A computed nanobody series against a Colwelliaceae antibiotic biosynthesis monooxygenase

The target is an antibiotic biosynthesis monooxygenase from Colwelliaceae, and the binder is a nanobody. The site poses a mixed chemical problem. Helices, strands and a loop together present a greasy surface of leucine, isoleucine, methionine and phenylalanine, but lysines, arginines, histidines and a glutamate are set in and around it. A binder therefore has to cover hydrophobic area while finding acceptable partners for polar and charged groups. Structures and outcomes alike are computed here, not measured in the laboratory, and whether any of these designs really binds is unknown. Residues are numbered sequentially along each chain, not by an antibody scheme.

Target sequence: MKSALLSIVLLLVTTYVQATPTNNKQVRESMKFGMQAVLIAAEGKGDELANFMLEASETVSKMDGCILYLVQQSLIDNSKVLVTELWDNKESHAASLTNEAVRAIIMKAKPIIIGMDHNPAKYIGGHGI
Starting nanobody: EVQLVESGGGVVQPGGSLRLSCVASRITISPLSIAWYRQTPGNQRDWLATIYFFGLLKYADSVKGRFTVSRDNAKNTVYLQMNSLRPEDTALYYCRDPIYDYWGQGTLVTVSS

Structure prediction before any mutation:
Amino acid sequence: MKSALLSIVLLLVTTYVQATPTNNKQVRESMKFGMQAVLIAAEGKGDELANFMLEASETVSKMDGCILYLVQQSLIDNSKVLVTELWDNKESHAASLTNEAVRAIIMKAKPIIIGMDHNPAKYIGGHGI
Amino acid sequence: EVQLVESGGGVVQPGGSLRLSCVASRITISPLSIAWYRQTPGNQRDWLATIYFFGLLKYADSVKGRFTVSRDNAKNTVYLQMNSLRPEDTALYYCRDPIYDYWGQGTLVTVSS
Repeated sequence: MKSALLSIVLLLVTTYVQATPTNNKQVRESMKFGMQAVLIAAEGKGDELANFMLEASETVSKMDGCILYLVQQSLIDNSKVLVTELWDNKESHAASLTNEAVRAIIMKAKPIIIGMDHNPAKYIGGHGI
Repeated sequence: EVQLVESGGGVVQPGGSLRLSCVASRITISPLSIAWYRQTPGNQRDWLATIYFFGLLKYADSVKGRFTVSRDNAKNTVYLQMNSLRPEDTALYYCRDPIYDYWGQGTLVTVSS
């Protein structure tokens, strides 16, 4: 009985604290860093580029702060490889760019990459994570 | 705090050359993408060129063949080599890290007789 009553009181105190001003809630929310990237392959090299990016994803997905790393290929233009990323913060994303295994894979892909677009973004919300 | 600083601006005659520098502090430049922009009074900043973190180079059509971007990791610097300069190249020139949105303060290039 005493342990059950203490558990109920702790839950009520926790709920009360979470109901305090909206500014505190916003400060506690993660400032997650998002990236929408499109890499553009040389003519006829879309599948090869997609495979390089999928290989890179195997290392990146295991790095601290990586929440999401998706590799997709455009159905309209298969030279376009789309990478969707979500990270705990921009510092974790920056560390991924210095990783030697990731850099080695990207350097192998470099001869077939003719363009890249990127759109850094803040995470707002959604389904899937 | 990360800072980017441009230098190498000045006055040059039409047909002349200048090399601009973008030096990074408190961060290693080799894993960064660096883009060059320019701005004339009353106008938006125009994109000129990008060196991506993996070394790919991309140029705006207006400067392709005249401007070249390079990186010297030992000096933590990205360069913009500008050749065959024209009066319309007169502007304030900026470097930027477009991923993390770091900007330099700009360096002035004047192309005039």

In the starting model, the binder's CDR3 residue Tyr100 packs on the target's Phe33, Lys90, His93 and Ala94, and hydrogen-bonds to His93 and to the backbone of Ala94. Its neighbour Ile99 lies against the target's Met35 and His118. From CDR2, Tyr52 hydrogen-bonds to the backbone of the target's Met116 and packs on Met116 and His118, Phe53 covers Leu97 and Met116, Phe54 sits among Ile106, Ile113 and Met116, and Leu56 rests on Ile114 and Gly115. Pro31 in CDR1 packs on the target's Leu97 and Thr98.

Candidate 1 carries F53M + Y100E and is predicted to be strongly deleterious, so the start remains the running best. The model gives no trustworthy placement for either new side chain. Glu100 would put a negative charge where the binder's tyrosine ring lay against the target's Phe33 and Ala94, a plausible source of trouble, but the pair does not show which substitution matters.

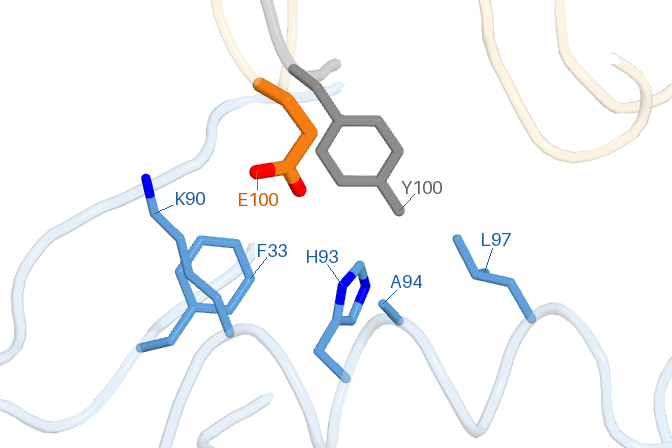
Close-up of Y100E, with the old side chain in gray, the new one in orange and the target's Phe33, Lys90, His93, Ala94 and Leu97 in blue. These views use one predicted model apiece and draw its polar contacts as dashes; the text counts only contacts that most of the models share.

Candidate 2 makes a single substitution, Y100V, in the starting design. It is predicted to be strongly deleterious and is set aside. Again the interface cannot be placed with confidence. Valine is hydrophobic, but it is much smaller than tyrosine and has no hydroxyl, so it probably cannot replace either the broad packing or the hydrogen bonds to the target's His93 and Ala94. Here the loss belongs to position 100 alone.

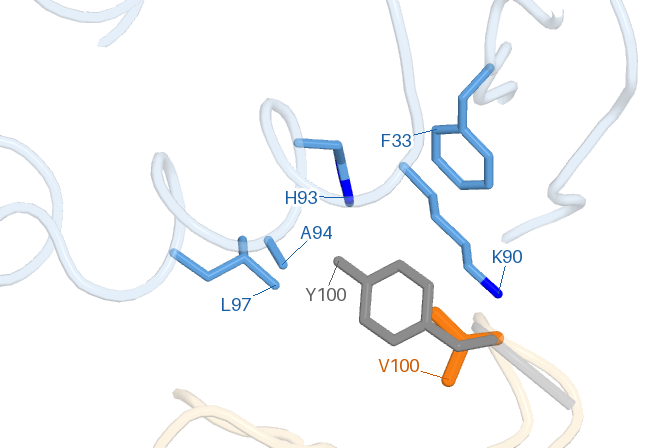
Close-up of Y100V, the variant laid onto the earlier design's pose, with the target's Phe33, Lys90, His93, Ala94 and Leu97.

Candidate 3 combines Y100K + Y102D, also in the starting design. The pair is predicted to be strongly deleterious, and the running best does not change. No dependable pose emerges. Before the substitutions, the binder's Tyr102 makes only marginal contact with the target's Lys90, while Tyr100 packs on that same lysine. Lys100 would bring a second positive charge towards it, which may contribute, though the two effects cannot be separated.

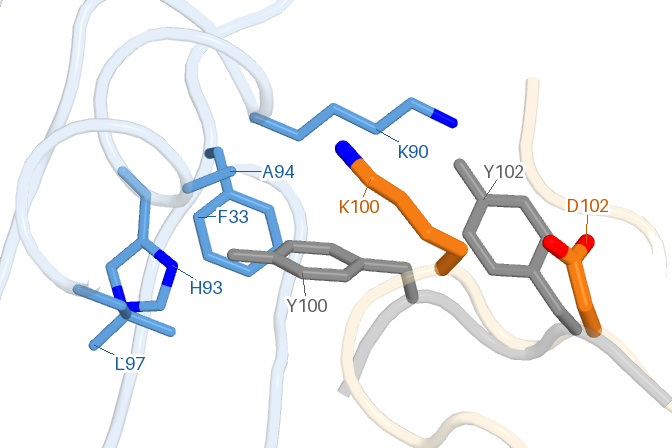
Close-up of Y100K from the Y100K + Y102D candidate, laid onto the earlier design's pose, with the target's Phe33, Lys90, His93, Ala94 and Leu97.

Candidate 4 introduces S30R in CDR1. This substitution is predicted to be beneficial, by a plain margin, and the design becomes the running best. Ser30 only grazes the target's Arg103, whereas Arg30 packs on Thr98; the longer side chain probably helps by covering more of the target. Elsewhere the binder's Phe54 gains packing on Lys110 and Tyr102 gains a hydrogen bond to Lys90, while Pro31, Tyr52 and Leu56 lose their contacts with Thr98, His118 and Gly115 respectively.

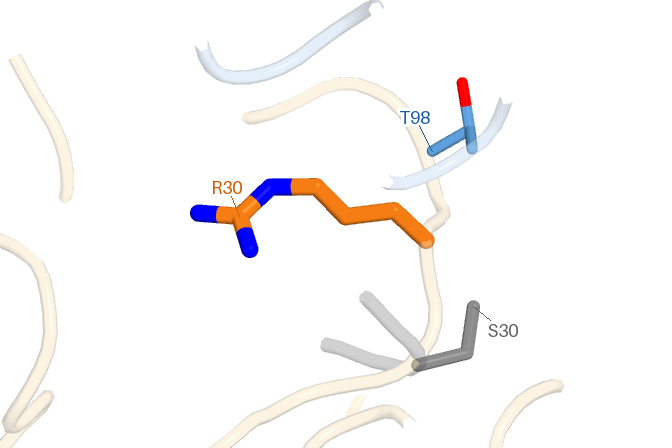
Close-up of S30R, the old binder laid onto the new pose, with the target's Thr98.

Candidate 5 adds F54E + Y102N to the S30R design. It is predicted to be strongly deleterious and is not carried forward. Glu54 still touches the target's Ile106 and Met116 and hydrogen-bonds to His118, but the packing of Phe54 on Lys110 and Ile113 is gone. Asn102 loses the hydrogen bond to Lys90. Arg30 meanwhile gains a salt bridge with the target's Glu100, which evidently does not rescue the prediction. A charged group in place of a phenylalanine among isoleucines and a methionine is a likely burden, but the candidate does not isolate it.

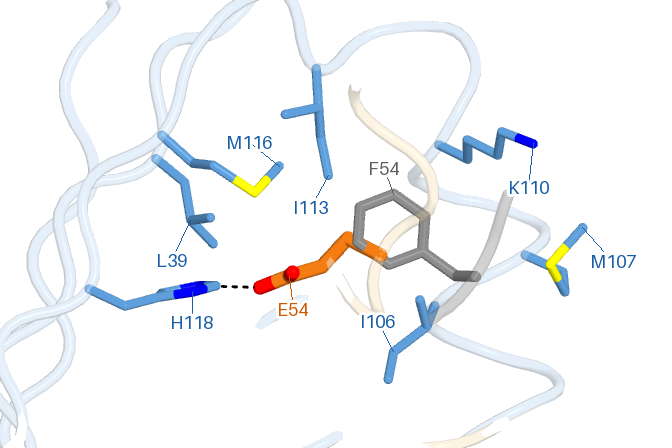
Close-up of F54E, with the target's Leu39, Ile106, Met107, Lys110, Ile113, Met116 and His118.

Candidate 6 tests F53M by itself in CDR2. The outcome is predicted to be strongly deleterious, and the S30R design stays in place. Met53 keeps the packing of Phe53 on the target's Leu97. Around it, Phe54 loses Ile113 and Tyr100 loses its packing on His93, while Tyr52 gains His118 and Ile99 gains Met35. These modest exchanges do not explain so large a drop. Loss of the aromatic ring may matter, since methionine is also hydrophobic.

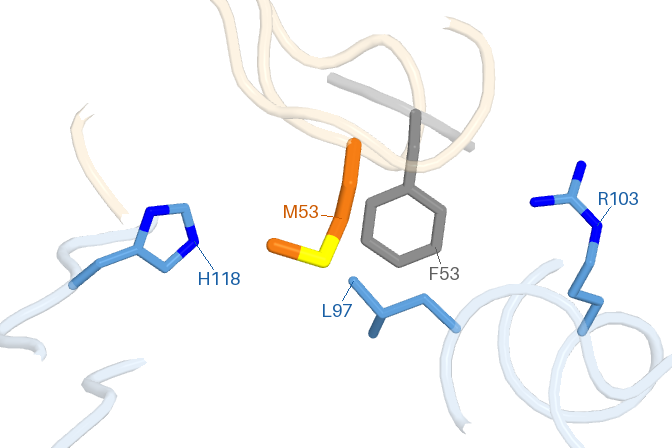
Close-up of F53M, with the target's Leu97, Arg103 and His118.

Candidate 7 returns to CDR3 with Y100L + Y102N. It, too, is predicted to be strongly deleterious, and the running best is unchanged. The model cannot settle on a pose. Leucine offers more hydrophobic bulk than valine, yet it still lacks the ring and hydroxyl with which Tyr100 engages the target's Phe33, Lys90, His93 and Ala94. Asn102 also replaces a tyrosine that hydrogen-bonds to Lys90, so the blame stays shared.

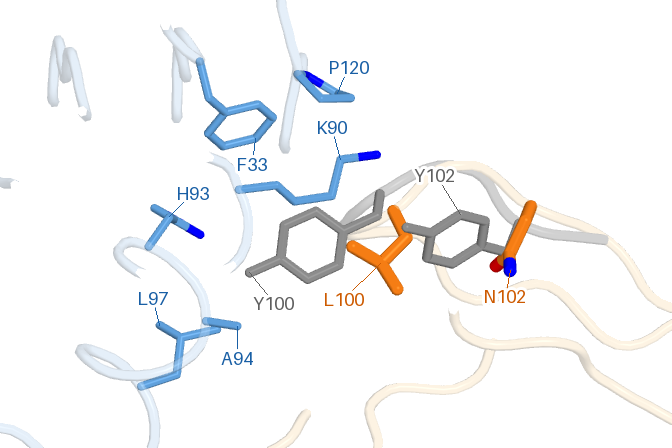
Close-up of the Y100L + Y102N candidate, laid onto the earlier design's pose, with the target's Phe33, Lys90, His93, Ala94, Leu97 and Pro120.

Candidate 8 trims a neighbouring side chain with I99V. The substitution is predicted to be neutral, so it is not adopted. Val99 keeps the packing of Ile99 on the target's His118, and the binder's Ile29 and Tyr52 pick up small contacts nearby. The two side chains are both hydrophobic and differ little in size, which fits the absence of any clear effect.

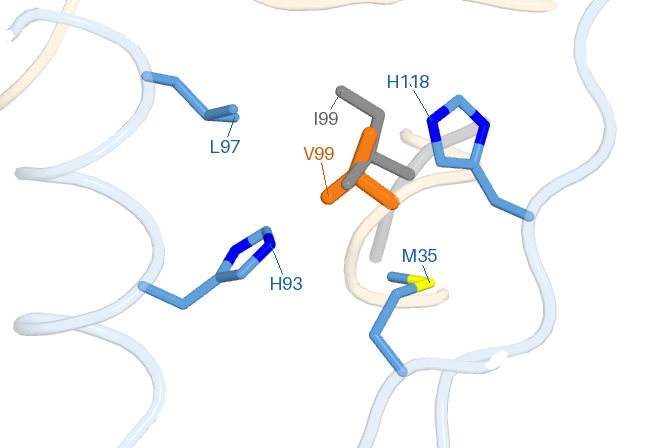
Close-up of I99V, with the target's Met35, His93, Leu97 and His118.

Candidate 9 pairs S33T in CDR1 with K58R in CDR2. Together they are predicted to be beneficial, again plainly, and both join S30R in the new running best. The contacts give little reason for it. Neither Ser33 nor Thr33 holds a steady contact with the target, and Arg58, like Lys58, makes only slight contact around Ile114. Tyr52 regains packing on His118, but the gain cannot be assigned to either substitution.

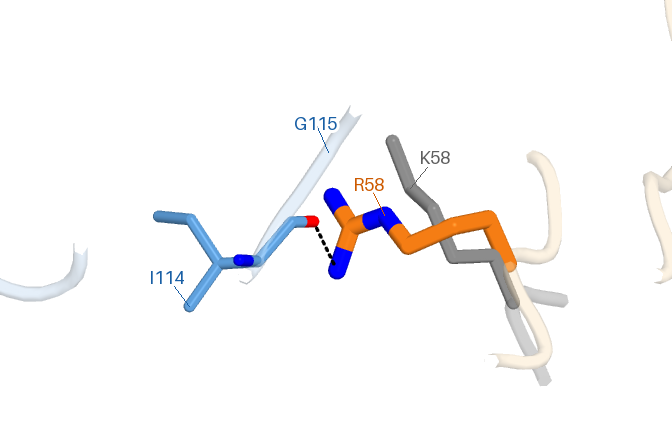
Close-up of K58R, with the target's Ile114 and Gly115.

Candidate 10 changes CDR1 and CDR3 through R30A + P98R. The combination is predicted to be neutral and is left behind. Ala30 gives up the contact of Arg30 with the target's Thr98, while Arg98 packs on His118, where Pro98 made only glancing contact. Pro31 and Thr33 also gain packing, and Tyr100 loses some on Ala94. A loss at one position may be offset by a gain at the other, but the pair cannot confirm this.

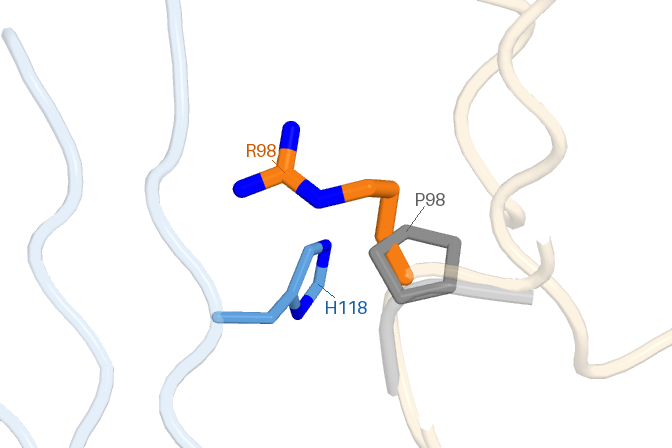
Close-up of P98R, with the target's His118.

Candidate 11 carries Y102Q alone. It is predicted to be neutral, and the running best holds. Gln102 drops the hydrogen bond from Tyr102 to the target's Lys90 and finds no lasting contact instead. That bond therefore seems to contribute little to the prediction, perhaps because it lies apart from the main hydrophobic contacts.

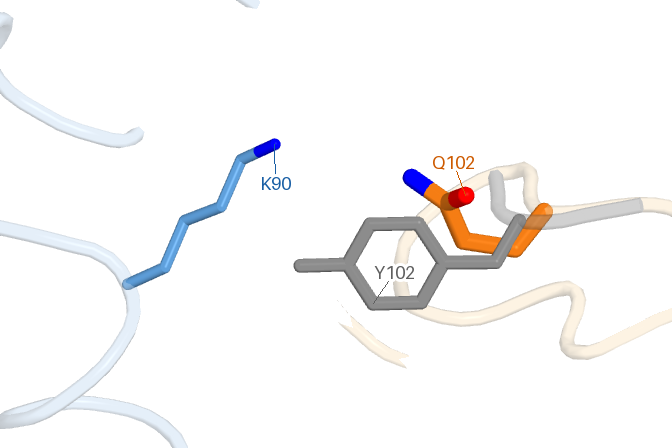
Close-up of Y102Q, with the target's Lys90.

Candidate 12 places G55Q + R58F in CDR2. The pair is predicted to be deleterious, by a plain rather than a large margin, and is rejected. Taken locally, it gains contacts: Phe58 packs on the target's Ile113, Ile114 and Gly115, and the backbone of Gln55 hydrogen-bonds to Lys110. Elsewhere, Tyr52 loses its hydrogen bond to the backbone of Met116, Arg30 leaves Thr98 and Phe54 leaves Lys110. The added hydrophobic area apparently does not repay those losses, and neither substitution can be singled out.

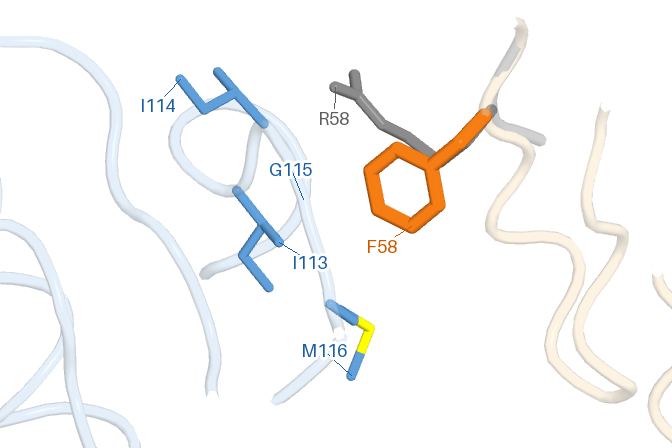
Close-up of R58F, the old binder laid onto the new pose, with the target's Ile113, Ile114, Gly115 and Met116.

Candidate 13 alters the same loop with F54V + L56H. It is predicted to be strongly deleterious, and the running best stands. In that design Phe54 packs on the target's Ile106, Lys110, Ile113 and Met116, and Leu56 packs on Ile113; with the substitutions, the model finds no reliable arrangement. Valine is smaller than phenylalanine and histidine more polar than leucine, so both changes probably weaken hydrophobic coverage, in proportions that remain unknown.

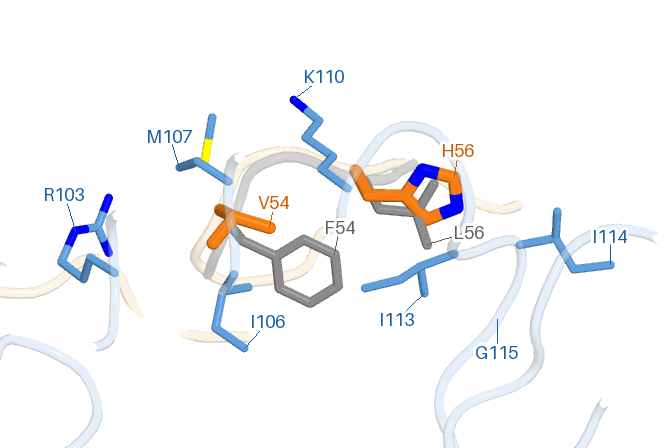
Close-up of the F54V + L56H candidate, laid onto the earlier design's pose, with the target's Arg103, Ile106, Met107, Lys110, Ile113, Ile114 and Gly115.

Candidate 14 replaces two prolines through P31A + P98L. The pair is predicted to be strongly beneficial, and both substitutions enter the running best. Ala31 packs on the target's Ala94, where Pro31 merely brushed Arg103; Leu98 keeps the same faint contacts with His118 and Pro120 as Pro98. Arg30 now forms a salt bridge with Glu100 and a backbone hydrogen bond to Arg103, although its own positive charge lies close to that arginine. The attraction between opposite charges may help, but Arg30, Tyr52 and Phe54 each lose a packing contact, and the share owed to each substitution is unresolved.

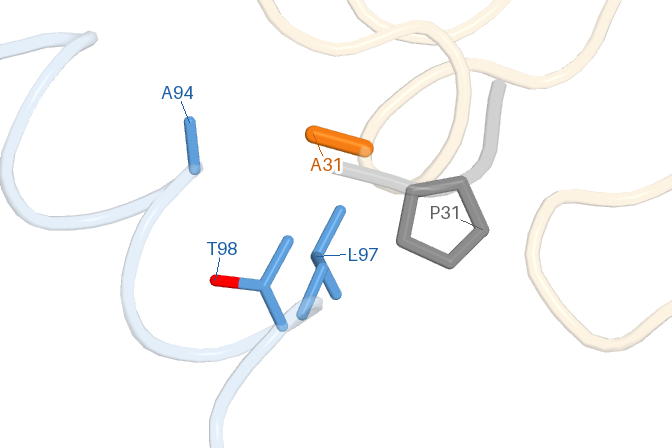
Close-up of P31A, the old binder laid onto the new pose, with the target's Ala94, Leu97 and Thr98.

Candidate 15 applies Y52R + Y100Q to this improved design. It is predicted to be strongly deleterious and is discarded. No credible pose is found. The substitutions remove Tyr52, which packs on the target's Met116 and hydrogen-bonds to its backbone, along with Tyr100 and its contacts. Glutamine is polar but has no aromatic ring, which may be part of the problem at position 100; the contribution of Arg52 cannot be told apart.

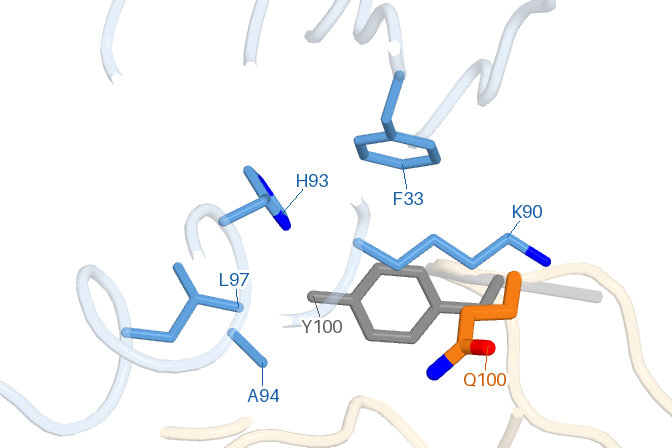
Close-up of Y100Q, the variant laid onto the earlier design's pose, with the target's Phe33, Lys90, His93, Ala94 and Leu97.

The overall best is therefore candidate 14, which carries S30R + P31A + S33T + K58R + P98L and is predicted to be strongly beneficial relative to the start. Its modelled interface is confident. Besides the contacts already described, Thr33 hydrogen-bonds to the target's His118, and Arg58 hydrogen-bonds to the backbone of Ile114.

Best design: EVQLVESGGGVVQPGGSLRLSCVASRITIRALTIAWYRQTPGNQRDWLATIYFFGLLRYADSVKGRFTVSRDNAKNTVYLQMNSLRPEDTALYYCRDLIYDYWGQGTLVTVSS

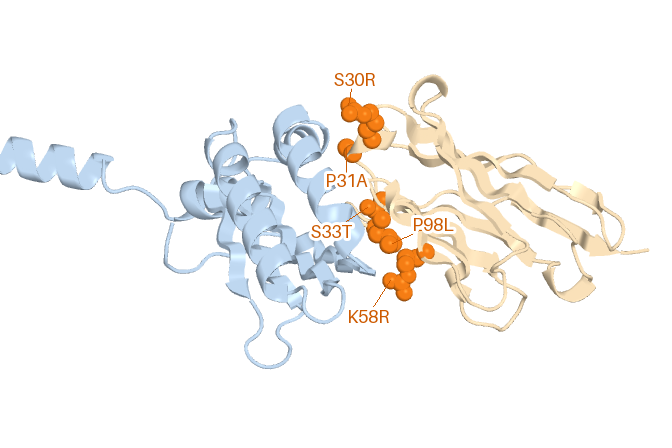
The whole final complex, with the target in pale blue, the binder in pale orange and the side chains that differ from the start as orange spheres.

Taken together, the predictions favor a binder that keeps a few aromatic anchors and adjusts the residues around them. Position 100 is the clearest case. It favors tyrosine, which combines a ring with hydrogen bonding against the target's Phe33, Lys90, His93 and Ala94. Valine fails there alone, and glutamate, lysine, leucine and glutamine all fail in company with other substitutions. Position 53 favors phenylalanine over methionine, even though the contacts do not fully show why. Position 54 appears to want a large hydrophobic side chain facing Ile106, Lys110 and Ile113, since candidates with glutamate or valine there fare badly, though never as single substitutions. Tyr52 and Leu56 make sensible contacts with Met116 and with Ile113 and Ile114, but their importance is untested in isolation.

Other positions are more forgiving. Position 99 accepts valine or isoleucine, and position 102 accepts glutamine despite the lost hydrogen bond to Lys90. Arginine at position 30 is favored over serine and can reach the target's Glu100, although its nearness to Arg103 is a possible cost, and alanine there is tolerated alongside P98R. Threonine at 33 with arginine at 58, and alanine at 31 with leucine at 98, are favored as pairs only. The predictions advise against giving up the tyrosine at 100 or the phenylalanine at 53, and, with less certainty, against placing charge or a smaller side chain at 54. They also caution that extra local contact, as with phenylalanine at 58 beside glutamine at 55, need not improve the predicted interface as a whole.